User: How does a small helical binder grip a surface where exposed hydrophobic side chains lie among polar and charged ones? The target is a ubiquitin-like domain-containing protein from Bacillota, and the binder has 76 residues.

Target: MILVDVEVPVMGKTYDVQIDETVPVKEIAGQIRDMICLQEQCGILGGQENLTLWDVQRQQCLMGEHTAKEYEITTGTRLMLV

Starting binder: QRELLKKALKETEKRAERFQRDTEEAVKRMKKVVEKVEDEEEKKEAKEELQKGIKSIKATQDYFDELIKILKELLQ

Modelled complex:
């Protein structure tokens, strides 16, 4: 488990999220979506099945079938969910 | 009441404006990431992710456009 900052431009906010770095990125994106929808009590992201994760600082597009650990994502990493 | 609808329309327009600015910046950032990918096969995959992100943004933009349209029609 690591703690990352997730920018979500659709929501105009950044969230601190605890993630399992050994889980595929596509599952991480879905877990972040679900947490945001619950926290904000809104459904604006709820129907989005193909959200993408990006590490802008390291210039990396995170492919859904790989894990966050494979991309060297650690506590304090800043990600963007789109 | 009509005043509640006017308030809802104004709030929705402000949210749509912020959404547009934030997501336009996000698209620029994603494009820079794709541009810097060196491996051609990885770059192709990153371009596909970029298109997924753009499609998701467009779906949300359509939601705001439709809501604004409905609110304006109710205020006619």

Reply: It has to cover the nonpolar patches without stranding polar groups away from water. Here the binder's first helix runs across target P9, V10, M80 and W54, while its second meets T52, C61, M63 and V82. Every structure and binding effect discussed here is computed, not measured.

User: What does E42->M do in the binder?

Reply: It is predicted to be neutral. At this position in the second helix, neither glutamate nor methionine keeps a lasting contact with the target, so the starting design remains the parent sequence.

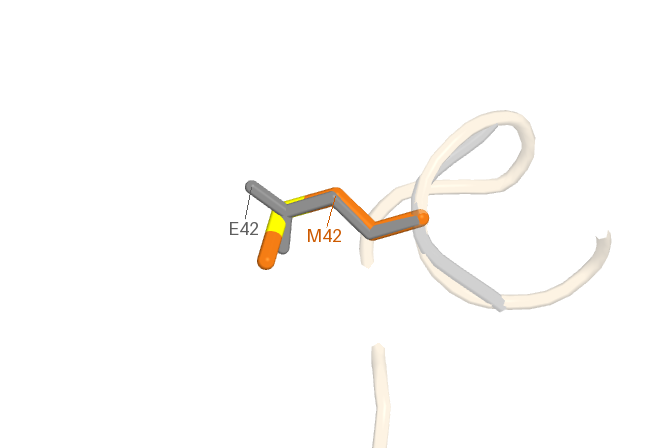
E42->M, with no target residue near enough to draw; close-ups show the old side chain in gray, the new in orange and target residues in blue. Here and below, any dashes link polar atoms that lie close in one sampled model; some don't hold up in repeat predictions, and the text doesn't count them.

User: And E49->D, further along that helix?

Reply: Predicted binding is much weaker. Glutamate lies against target T52, W54, C61 and M63, whereas the aspartate variant has no reliable placement. Aspartate keeps the charge but is one methylene shorter, which may matter in this parent sequence, though the cause is uncertain.

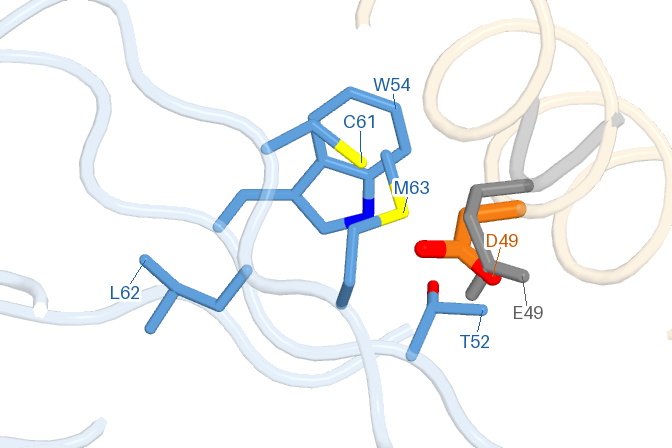
E49->D laid onto the earlier pose, with target T52, W54, C61, L62 and M63.

User: What about K52->L?

Reply: This variant is predicted to bind far worse. Lysine rests against target T52; leucine meets target N50 instead, and binder T23 loses touch with target V10. A branched hydrocarbon may suit these polar neighbors less well than a flexible chain with a charged tip.

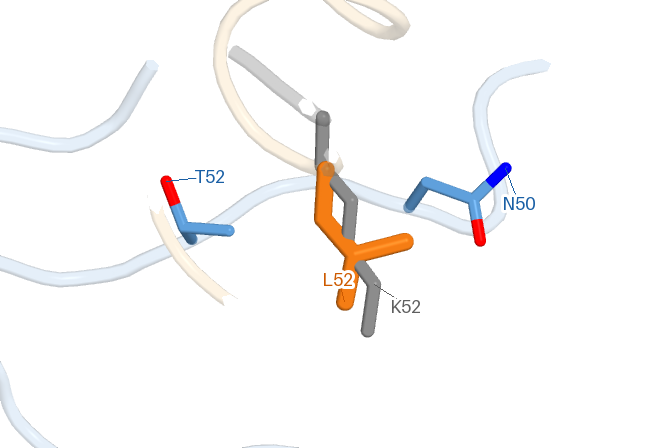
K52->L beside target N50 and T52.

User: How does A26->L + K52->Q fare?

Reply: The pair is predicted to weaken binding greatly. Binder A26, in the first helix, sits against target P9 and M80, and K52 against target T52, but the variant cannot be docked with any certainty. Leucine may crowd the alanine's space, although either replacement could be responsible.

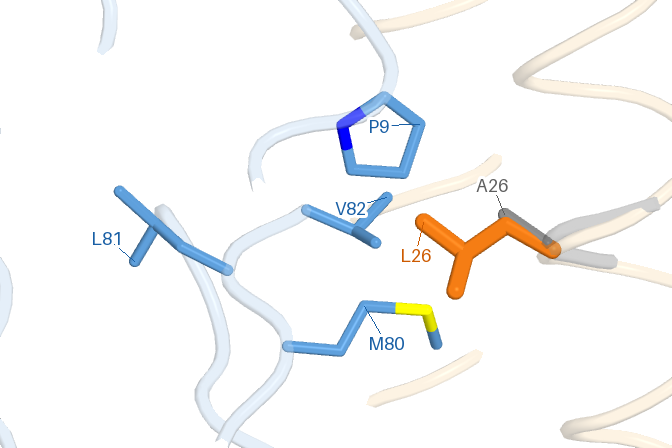
A26->L laid onto the earlier pose, with target P9, M80, L81 and V82.

User: What happens with E40->G?

Reply: Predicted binding is about the same. This second-helix position stays clear of the target with either residue. Binder K36 gains a hydrogen bond to target Q59, without evident benefit.

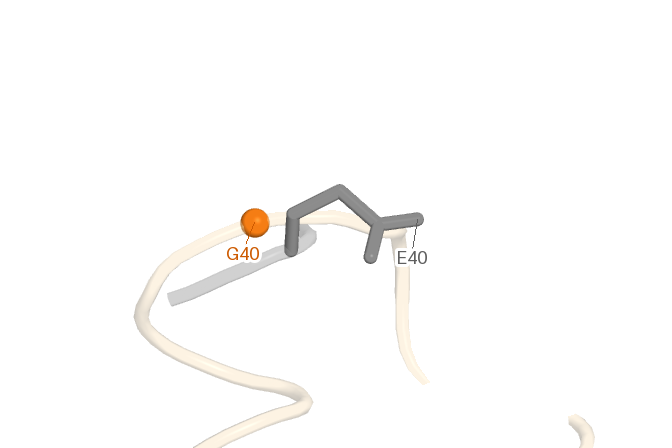
E40->G, with no target residue close enough to draw.

User: And A59->G?

Reply: It is predicted to be neutral. Both residues only graze target Q48 from the second helix, so the lost methyl group probably buries little. Glycine generally makes helices less stable, but no cost shows here.

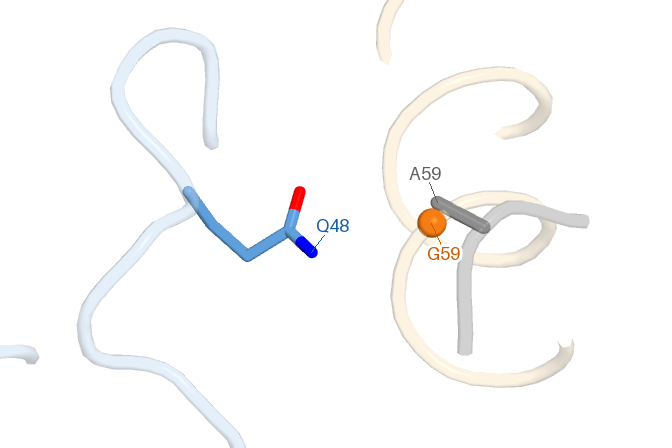
A59->G near target Q48.

User: What does V33->I do?

Reply: It is predicted to strengthen binding, and the variant becomes the parent sequence. From the first helix, isoleucine touches target W54, Q59, Q60 and C61, just as valine does, while binder K36 no longer leans on Q59. The extra carbon plausibly fills the space beside the tryptophan more snugly while preserving valine's branching next to the backbone.

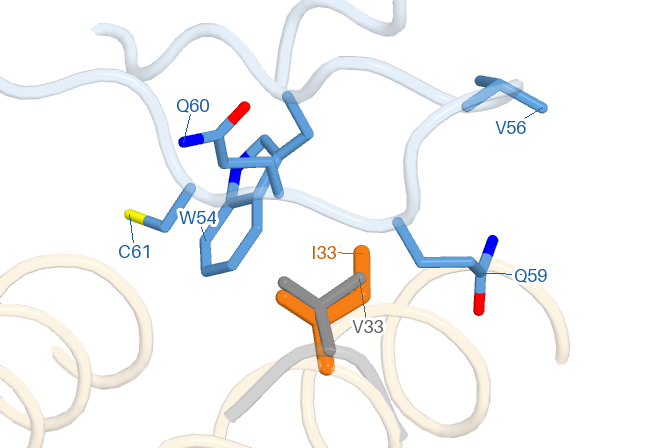
V33->I among target W54, V56, Q59, Q60 and C61.

User: What about R29->M + E49->P?

Reply: Predicted binding is weaker. Methionine, in the first helix, gives up arginine's salt bridge to target E7, keeps V56 and adds Q59 and M80. Proline retains glutamate's partners, but binder E45 leaves target M63. New contacts elsewhere, including binder T60 and Y63 with target I44, do not compensate. Proline may strain the second helix, though its effect is not isolated.

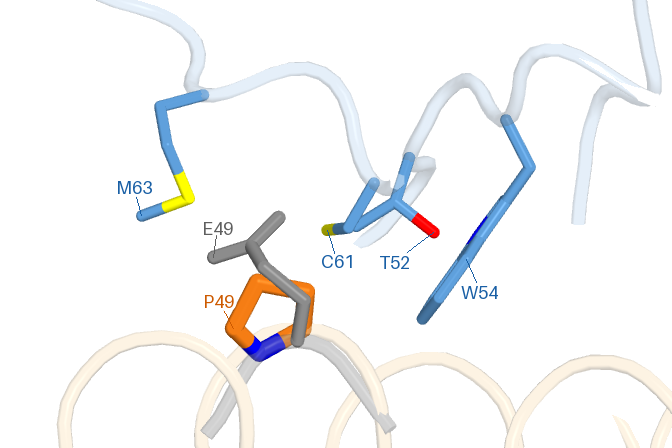
E49->P with target T52, W54, C61 and M63.

User: And F19->A + R29->K?

Reply: This variant is predicted to bind better, and it is the new parent sequence. In the first helix, alanine still touches target V10 despite losing the ring. Lysine loses the salt bridge to target E7 but lies along V56 and M80, where its methylenes can cover nonpolar surface. Binder K36 also hydrogen-bonds to target Q59, and binder Y63 reaches target I44. Neither replacement can be credited alone, but the ring and the salt bridge both appear dispensable.

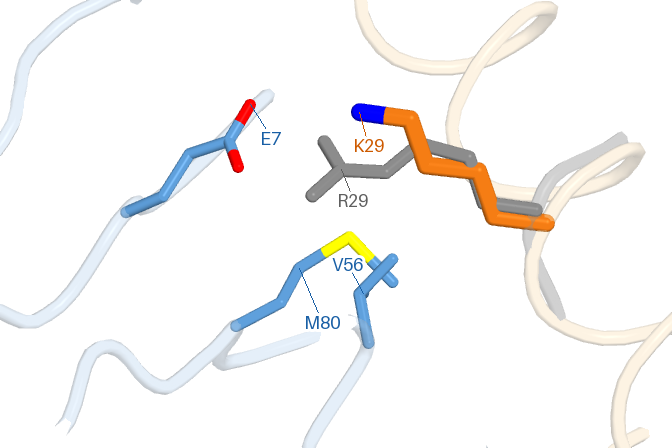
R29->K with target E7, V56 and M80.

User: How does I33->L compare?

Reply: It is predicted to be deleterious. Leucine still meets target W54, Q59, Q60 and C61, so the contacts do not explain the difference. The two residues are isomers, which suggests that branching position matters here.

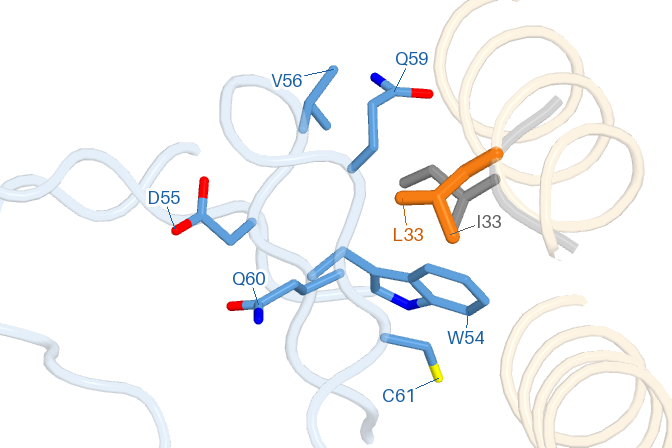
I33->L among target W54, D55, V56, Q59, Q60 and C61.

User: What comes of S56->L + Y63->Q in the second helix?

Reply: Predicted binding hardly changes. Leucine trades serine's hydrogen bond to target Q48 for contact with V10, L45, Q48, L51 and V82, while glutamine keeps tyrosine's contact with target I44 but not G43. Binder R18 loses its hydrogen bond to the target G12 backbone, and binder R15 pairs with target E40 while nearing the like-charged K13. Gains and losses may cancel, so the parent sequence stays.

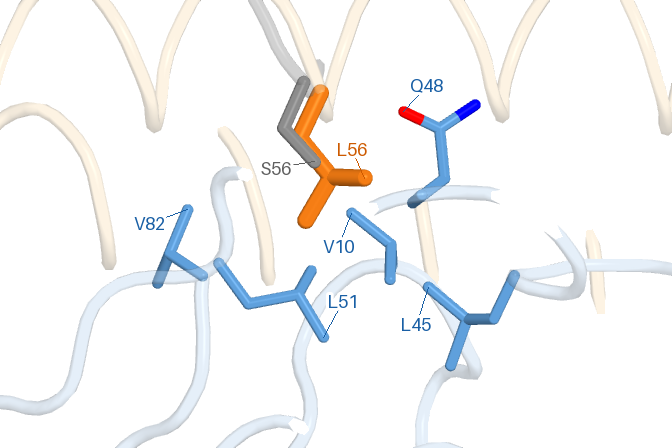
S56->L with target V10, L45, Q48, L51 and V82.

User: And K36->P + E49->D?

Reply: Together they are predicted to be neutral. Proline, in the first helix, loses lysine's hydrogen bond to target Q59, and aspartate holds T52, W54 and C61 but not M63. Aspartate alone is very costly in the starting design, so its effect evidently depends on context. Either the changed parent sequence or the proline could account for that.

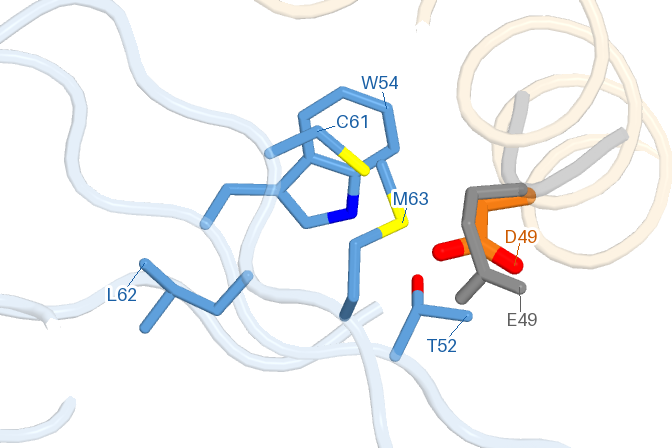
E49->D with target T52, W54, C61, L62 and M63.

User: What does A26->H do?

Reply: The variant is predicted to bind much worse. Alanine's contacts with target P9 and M80 vanish, histidine finds no stable partner, and the binder adopts another pose. The likely reason is that the helix lies too close to the target here to admit a ring.

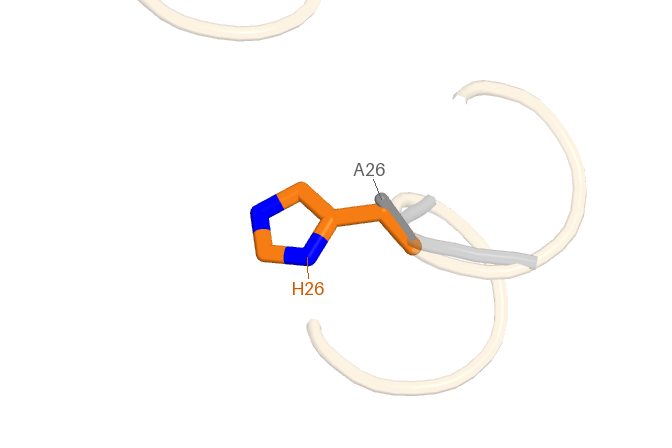
A26->H, with the old binder laid onto the new pose and no target residue near enough to draw.

User: What about R15->Q?

Reply: Predicted binding is essentially unchanged. Both side chains only brush target M11 and I44 from the first helix, so the positive charge seems to contribute little.

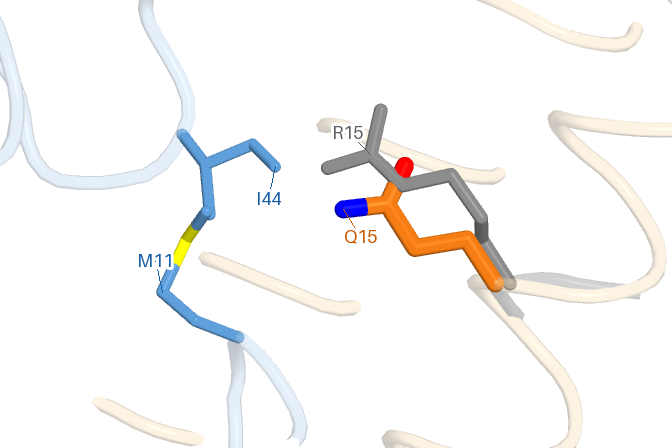
R15->Q near target M11 and I44.

User: And K32->R?

Reply: This replacement is predicted to be neutral as well. It preserves the charge at a first-helix position that skims target Q59, and arginine makes no firmer contact than lysine.

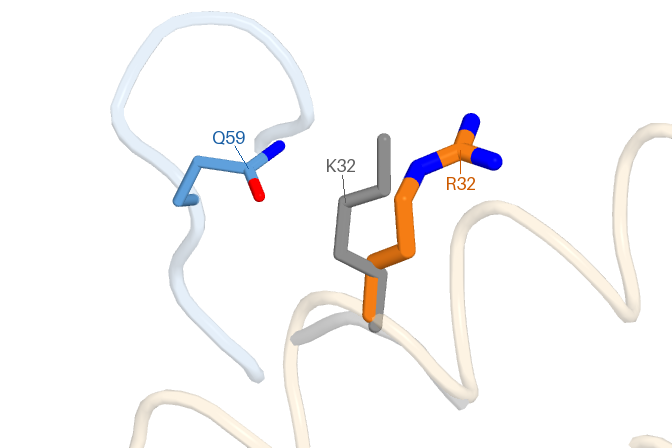
K32->R near target Q59.

User: How does A26->V + I33->M turn out?

Reply: Predicted binding is far weaker. Valine keeps target P9 and M80 and adds V82, but binder D22 and T23 lose P9, and binder R18 loses its bond to target G12. Methionine keeps target W54 and Q59 while dropping Q60 and C61. Binder S56 gains a hydrogen bond to the target V82 backbone, yet the first helix looks less well seated. Valine may prop it up, or methionine may fit poorly.

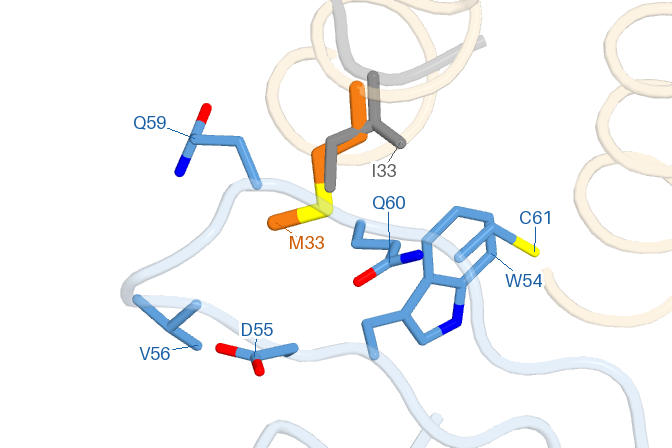
I33->M with target W54, D55, V56, Q59, Q60 and C61.

User: What about A26->Y + V34->L?

Reply: The pair is predicted to weaken binding. The binder takes a different pose, in which tyrosine lacks alanine's contacts with target P9 and M80, and leucine lacks valine's contact with W54. This fits limited room at binder position 26, although leucine may share the blame.

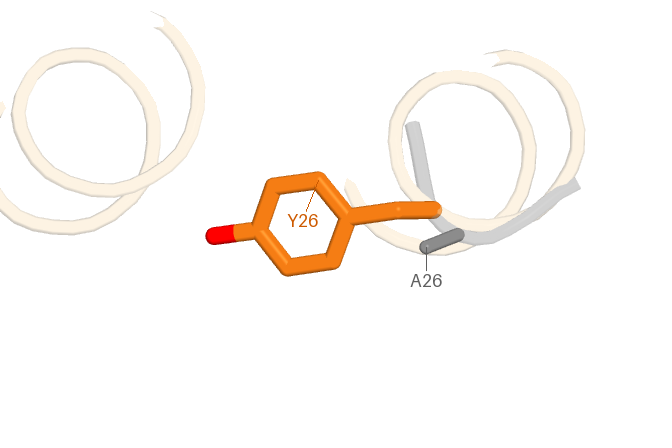
A26->Y, with the old binder laid onto the new pose and no target residue near enough to draw.

User: What does E42->Y do?

Reply: It is predicted to be neutral. Tyrosine, like glutamate, makes only glancing contact with target M63. As with methionine here, the added nonpolar surface seems to find little to cover.

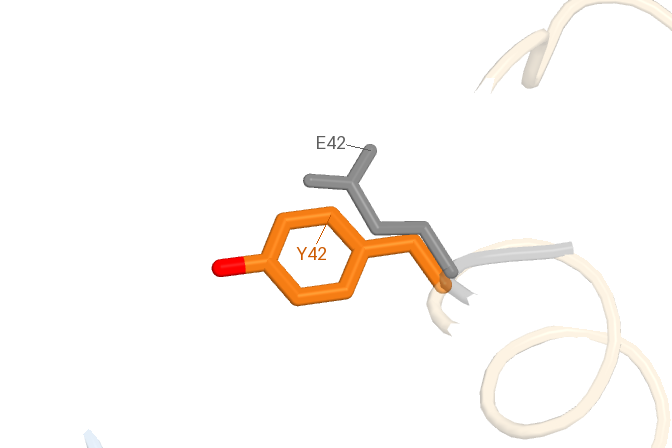
E42->Y, with no target residue close enough to draw.

User: And T60->A?

Reply: Predicted binding is stronger, and this variant becomes the parent sequence. Alanine keeps threonine's contact with target V10 from the second helix, and binder Y63 gains a hydrogen bond to the backbone of target G43. A small, nonpolar, helix-favoring residue may let this stretch settle better against the target.

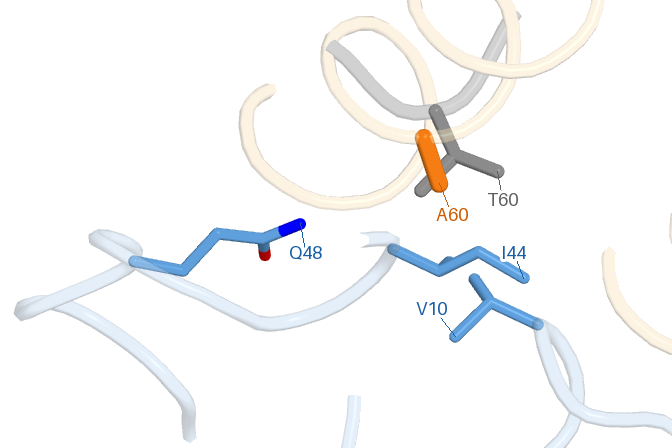
T60->A with target V10, I44 and Q48.

User: Which design is best overall?

Reply: The one carrying F19->A + R29->K + V33->I + T60->A. It is predicted to bind far better than the starting design, and its interface is modelled with confidence.

Final binder: QRELLKKALKETEKRAERAQRDTEEAVKKMKKIVEKVEDEEEKKEAKEELQKGIKSIKAAQDYFDELIKILKELLQ

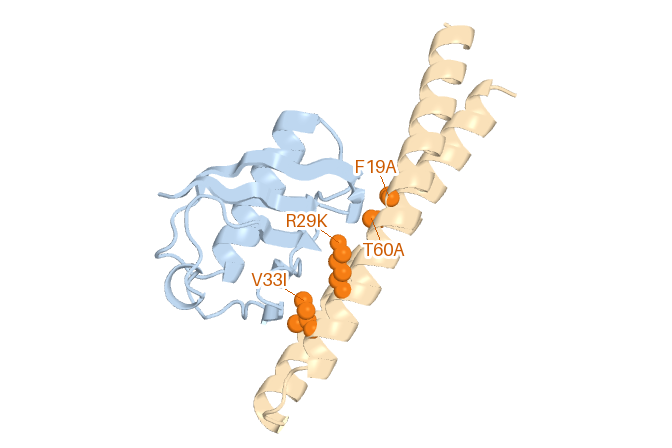
The final complex, with the target pale blue, the binder pale orange and side chains that differ from the start as orange spheres.

User: So what does this target want from a binder?

Reply: The predictions favor close nonpolar fit over bulk. Around target P9, V10 and M80, that means small binder residues: A26, A60 and possibly A19, alongside T23. Around target W54 and V82, binder M30, I33, V34 and I57 supply the hydrophobic cover, with isoleucine preferred to valine or leucine at 33.

Long, charged side chains suit the borders: binder K29 along target V56 and M80, E49 across T52, W54, C61 and M63, and K52 by N50 and T52. Binder R18, S56 and Y63 add hydrogen bonds to the target backbone, though their individual worth is unknown. Binder positions 15, 32, 40, 42 and 59 tolerate the replacements tried.

The predictions argue against enlarging binder A26 or putting leucine at 33 or 52, and suggest caution with aspartate or proline at 49.